The target is a polymerase beta nucleotidyltransferase domain-containing protein from Candidatus Uhrbacteria.

Target sequence: MKRDVILDSIRRLIQSELPEAEESYLFGSWAKGSAVPTSDIDIAVAGQCLLDEKKISSLRRLLETIPTLRKIDLIDLGRVDAAFREEILKHAKPL

Starting minibinder sequence: SPEEEEDEVEDLFQELLEELSRQLPGKSPAEIDRMADAALAAALAERRSPAFRSPRHQELIRRNLKRHLRLRAAQ

This is the structural model for those sequences.
């Protein structure tokens, strides 16, 4: 599965399962262009209000059904400290 | 190149997953595991690319193939 197809699948799942996430970002090595064959796909989401943890957990499980060998990590920007949020957003790209 | 090897490994995983998903009806978890092992072994025997000689790549495909087939069977 090509990189673009994987990202599109992630985008569609977020839209269908977590519409409250008004912002979504690709970050980490994939956003920086330094990904290697085993690089995780790092995704960050944020809403205007704190996102429901049960919905986040359900979305993580659904992301595991995307047929790719890479691990997809999902982070809620509303639940990380300000320093980490700033670091994530430094090189993040809109998803 | 590493990117080309990643594409080859991912492509084989996708091919096997789709092929074997069509055979899931009526399979137990143990049968799924045996089917995945057999299909992967056959596919690796046919392919000469260095990407498929890596034990790490072989195990990555095997583990994920079984996981995804079991997920699809449970749905």
């Amino acid at each position: 599965m090509k990189r673009d197809v994987i990202l599109d699948s992630i985008r569609r799942l977020i839209q269908s399962e977590l519409p409250e996430a008004e912002e979504s970002y690709l970050f980490g090595s994939w956003a920086k262009g330094s990904a290697v064959p085993t690089s995780d796909i790092d995704i960050a989401v944020a809403g205007q209000c704190l996102l429901d943890e049960k919905k986040i957990s359900s979305l993580r499980r659904l992301l595991e059904t995307i047929p790719t060998l890479r691990k997809i990590d999902l982070i809620d920007l509303g639940r990380v400290d300000a320093a980490f949020r700033e670091e994530i957003l430094k090189h993040a790209k809109p998803l | 190149s590493p990117e080309e090897e990643e594409d080859e490994v991912e492509d084989l995983f996708q091919e096997l997953l789709e092929e074997l998903s069509r055979q899931l009806p009526g399979k137990s978890p143990a049968e799924i595991d045996r089917m995945a092992d057999a299909a992967l072994a056959a596919a690796l025997a046919e392919r000469r690319s260095p990407a498929f000689r890596s034990p790490r790549h072989q195990e990555l495909i095997r583990r994920n193939l079984k996981r995804h087939l079991r997920l699809r069977a449970a749905q």

All structures and binding effects described here are computed predictions, not measurements.

Trial 1 is Q14Y, in the binder's first helix. Q14 rests against target M1 and P67 and hydrogen-bonds to the P67 backbone. For Q14Y, predicted binding to the target is higher. Y14 keeps both interactions with P67 and lies against target K2 in place of M1, while binder E10 loses its hydrogen bonds to target T68 and L69. The broad ring probably covers this patch better than glutamine does. This design becomes the current lead.

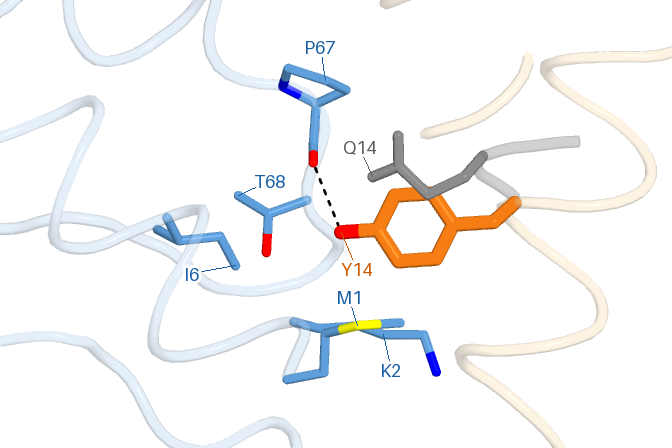
Q14Y beside target M1, K2 and P67, with the old side chain in gray, the new one in orange and target residues in blue. Only one of the repeated predictions is pictured each time, with dashes for its possible hydrogen bonds; the text counts only contacts that most of the models share.

Trial 2 is E6G, also in helix 1. E6 lies along the target loop of V36, P37 and T38 and hydrogen-bonds to the side chain and backbone of T38. When introduced into this binder, E6G has essentially no predicted effect on binding. G6 only grazes P37, which suggests that the glutamate's hydrogen bonds gain little over those it could make with water. The current lead stays.

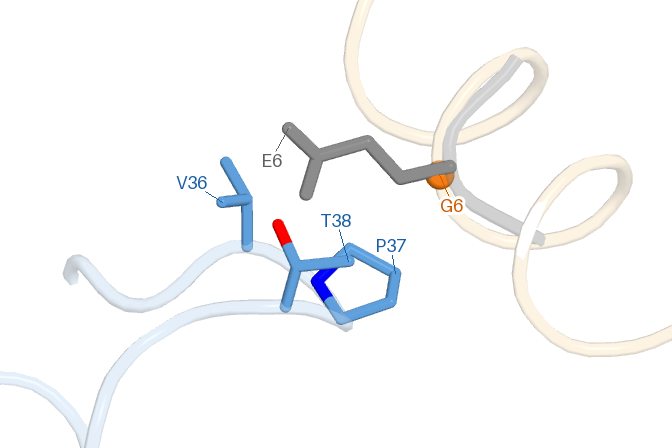
E6G beside target V36, P37 and T38.

Trial 3 is I61L, in helix 3, where I61 just brushes target L69. After I61L, the binder is expected to hold on to the target about as tightly as the current lead does. L61 has no lasting contact with the target, so the position seems too peripheral for such a mild swap to matter. I61 is retained.

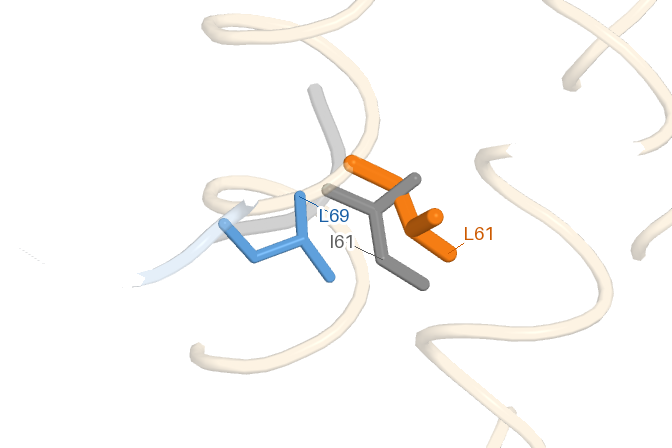
I61L near target L69.

Trial 4 is E10D, in helix 1. E10 touches target K2 and L69 and forms a salt bridge with target R70. E10D on the target: a probable wash, as modelled. The shorter D10 gives up L69 but keeps K2 and the salt bridge, so preserving the charge may be enough. The swap is not carried forward.

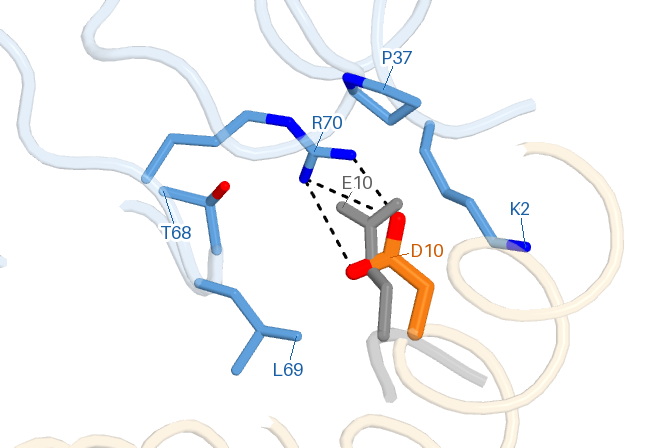
E10D among target K2, L69 and R70.

Trial 5 pairs E10F with D11Y in helix 1. E10 meets target K2 and L69 and bridges to R70, while D11 has a salt bridge with target K2. For this pair, predicted binding is far lower. The binder can no longer be placed reliably on the target, so the new contacts are unknown. Removing acids that face positive target residues is a plausible cause, as is the added bulk, but neither swap can be blamed alone. Both are dropped.

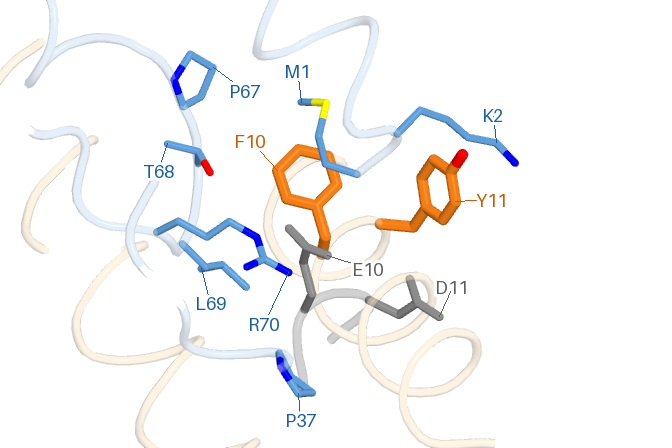
E10F and D11Y near target K2, L69 and R70.

Trial 6 combines E6M in helix 1 with N64H in helix 3. E6 runs along target V36 to T38 and hydrogen-bonds to T38, and N64 leans on target L69. When introduced into this binder, the two swaps impair predicted binding. M6 touches P37 and T38 without hydrogen bonds, and H64 still meets L69. Glycine gives up the same bonds at no apparent cost, so their loss is a poor explanation, and the contacts do not show which swap is responsible. Neither is kept.

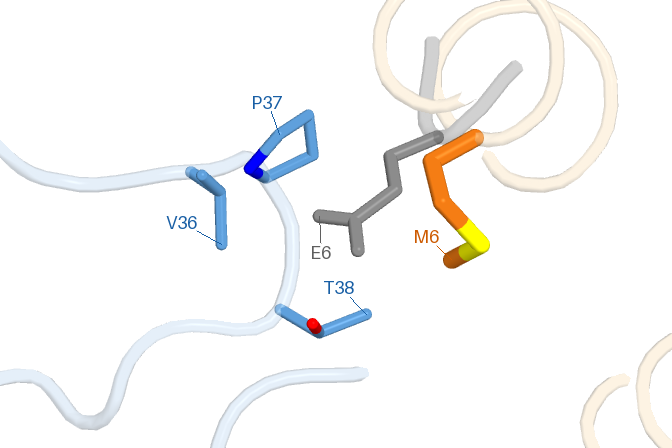
E6M beside target V36, P37 and T38.

Trial 7 is E10Q, replacing the helix 1 acid that touches target K2 and L69 and pairs with R70. After E10Q, the modelled binder holds on far more loosely than the current lead does. Q10 has no salt bridge and only skims target M1, L69 and R70. Glutamine is close to glutamate in size but neutral, which points to the negative charge as the important feature. The swap is discarded.

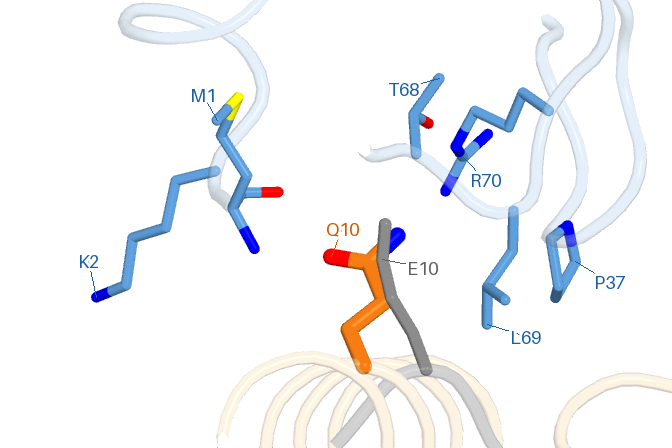
E10Q near target M1, K2, L69 and R70.

Trial 8 is R67K, in helix 3, where R67 hydrogen-bonds to the backbone of target E64. R67K on the target: a probable improvement in computed binding. K67 lies against E64 and forms a salt bridge with it. Both side chains are positive, so the gain likely comes from lysine placing its charge nearer the carboxylate. K67 joins the current lead.

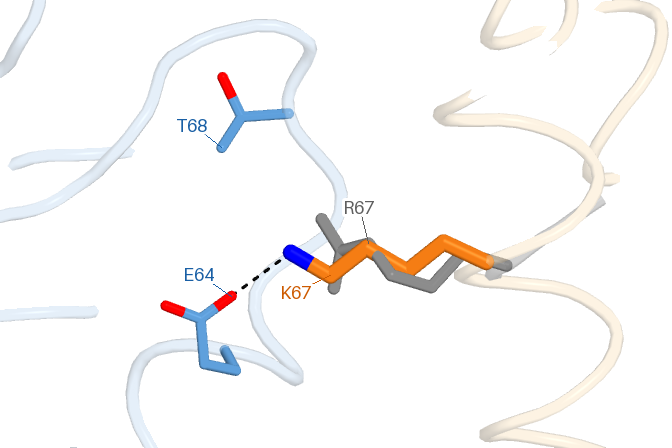
R67K beside target E64 and T68.

Trial 9 is F13L, in helix 1. The F13 ring sits against target T68 and L69. For F13L, predicted binding is much lower. No dependable bound arrangement emerges, leaving no new contacts to inspect. Leucine is also hydrophobic, so this loop presumably calls for the size or flat face of the ring. F13 stays.

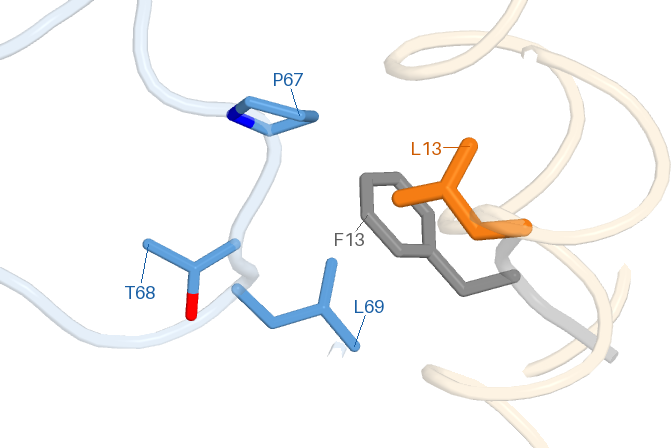
F13L beside target P67, T68 and L69.

Trial 10 is L71R, near the end of helix 3, where L71 makes only glancing contact with target E64 and T65. When introduced into this binder, L71R is predicted to impair binding. R71 nevertheless reaches both residues and forms a salt bridge with E64, so the contacts do not explain the loss. One possibility is that it competes with binder K67 for the same acid. The current lead is unchanged.

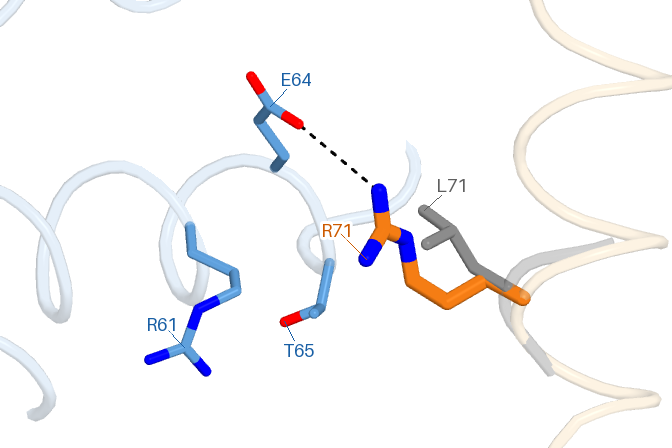
L71R near target R61, E64 and T65.

Trial 11 is E10D again, now in a binder carrying K67. Here E10 engages the target only through its salt bridge with R70. After E10D, the binder is expected to hold on more tightly than the current lead does. D10 keeps the bridge and touches target K2, and binder D7 comes to rest on target P37. The shorter acid may let helix 1 settle closer. The same swap is neutral in trial 4, so its value appears to depend on the rest of the binder. D10 is carried forward.

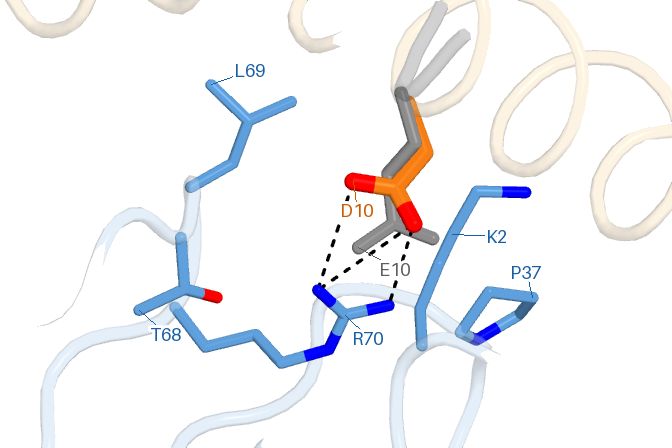
E10D with target K2, P37 and R70.

Trial 12 pairs E6G in helix 1 with L71I in helix 3. E6 still lines target V36 to T38 and hydrogen-bonds to T38, while L71 hardly reaches target E64 and T65. This pair on the target: a probable improvement, by prediction. G6 only brushes P37 and T38, I71 settles against T65, and binder L60 gains contact with target T38. Isoleucine's branching may fit T65 better, and glycine may leave room for a closer approach. E6G alone is neutral in an earlier design, but neither swap is isolated in this one. Both enter the current lead.

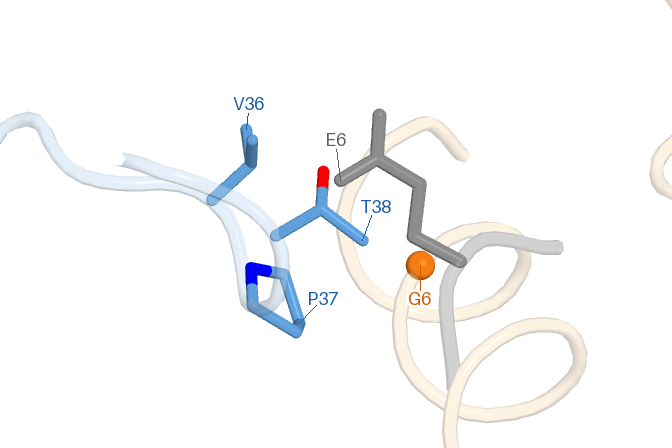
E6G, one swap of the pair, next to target V36, P37 and T38.

Trial 13 is Y14Q, restoring the starting residue in helix 1. Y14 touches target K2 and P67 and hydrogen-bonds to the P67 backbone. For Y14Q, computed binding is lower. Q14 keeps the hydrogen bond but trades the packing against K2 and P67 for target M1. As in trial 1, the ring's surface looks like the source of tyrosine's advantage. Y14 remains.

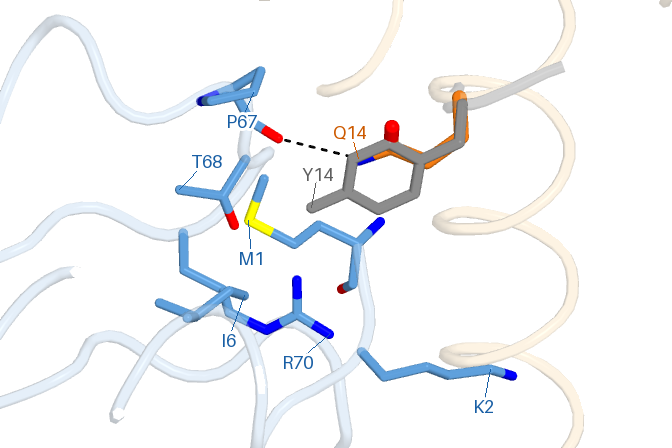
Y14Q beside target M1, K2 and P67.

Trial 14 is Y14V, replacing the same ring that rests on target K2 and P67 and bonds to the P67 backbone. When introduced into this binder, Y14V severely impairs predicted binding. V14 scarcely reaches target M1 and P67 and makes no hydrogen bond. Valine loses both the packing and the bond, which would explain why it fares worse than glutamine. The swap is dropped.

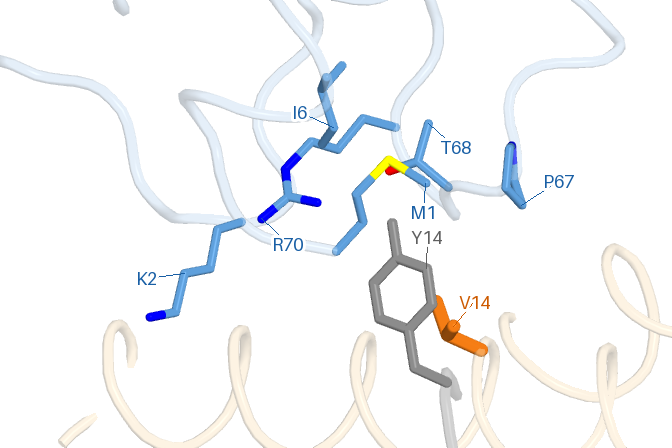
Y14V beside target M1, K2 and P67.

Trial 15 is I71A, in helix 3, where I71 sits against target T65. After I71A, the binder is predicted to hold on far more loosely than the current lead does. A71 makes no sustained contact with the target. Taken with the arginine result, this suggests a need for a nonpolar side chain large enough to reach T65. I71 is kept.

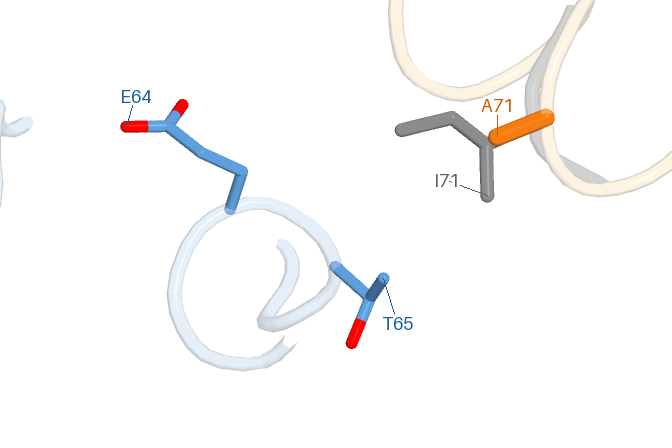
I71A near target E64 and T65.

Trial 16 is R48Y, in a binder loop, where R48 has no regular contact with the target. R48Y on the target: a probable wash in modelled binding. Y48 also stays clear of the interface, which likely explains the result. Binder D10 picks up a salt bridge with target K2, without evident benefit. The current lead keeps R48.

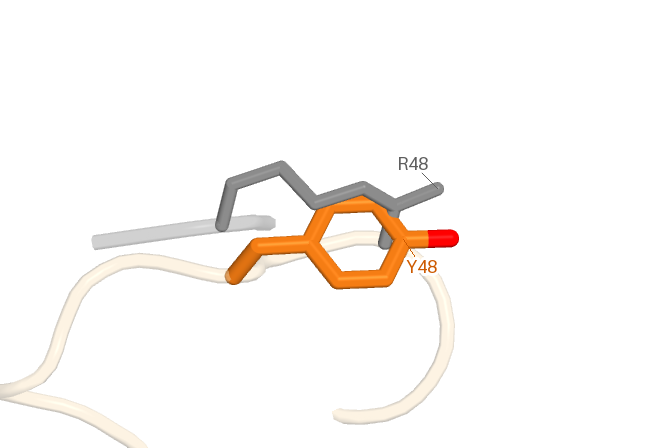
R48Y, with no target residue close enough to be drawn.

The best design overall comes from trial 12 and carries E6G, E10D, Q14Y, R67K and L71I. Its predicted binding is far better than that of the starting design, and its interface is modelled with confidence.

Final sequence: SPEEEGDEVDDLFYELLEELSRQLPGKSPAEIDRMADAALAAALAERRSPAFRSPRHQELIRRNLKKHLRIRAAQ

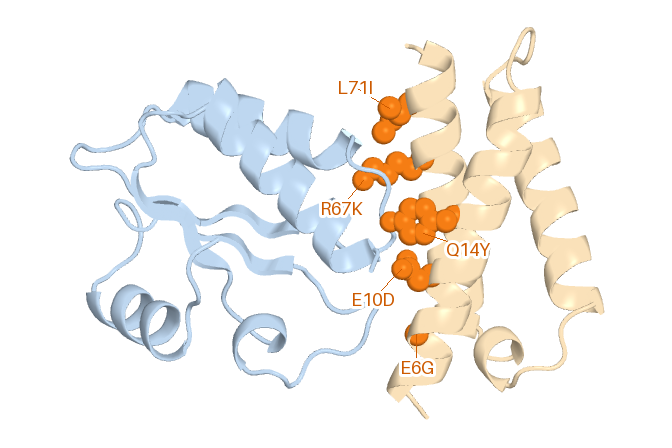
The whole final complex, with the target in pale blue, the binder in pale orange and side chains that differ from the start as orange spheres.

The predictions favor a binder whose first and third helices cover the target stretch from E64 to R70, with further contact at target K2, P37 and T38. On helix 1, they favor an acid at position 10 facing target R70, with aspartate ahead once binder K67 is present. They also favor phenylalanine at 13 against target T68 and L69, and tyrosine at 14 to cover target K2 and P67 and bond to the P67 backbone. On helix 3, the preferred residues are lysine at 67, paired with target E64, and isoleucine at 71, against target T65. Binder L60 and N64 on target L69, binder H68 on target T65 and P67, and binder E3 and D7 on target P37 complete the interface, though none is tested alone.

Binder position 6 tolerates glycine, and the swaps tried at 48 and 61 make little difference. The predictions argue against removing the charge at 10, shrinking the aromatic residues at 13 or 14, placing alanine or arginine at 71, and combining E6M with N64H.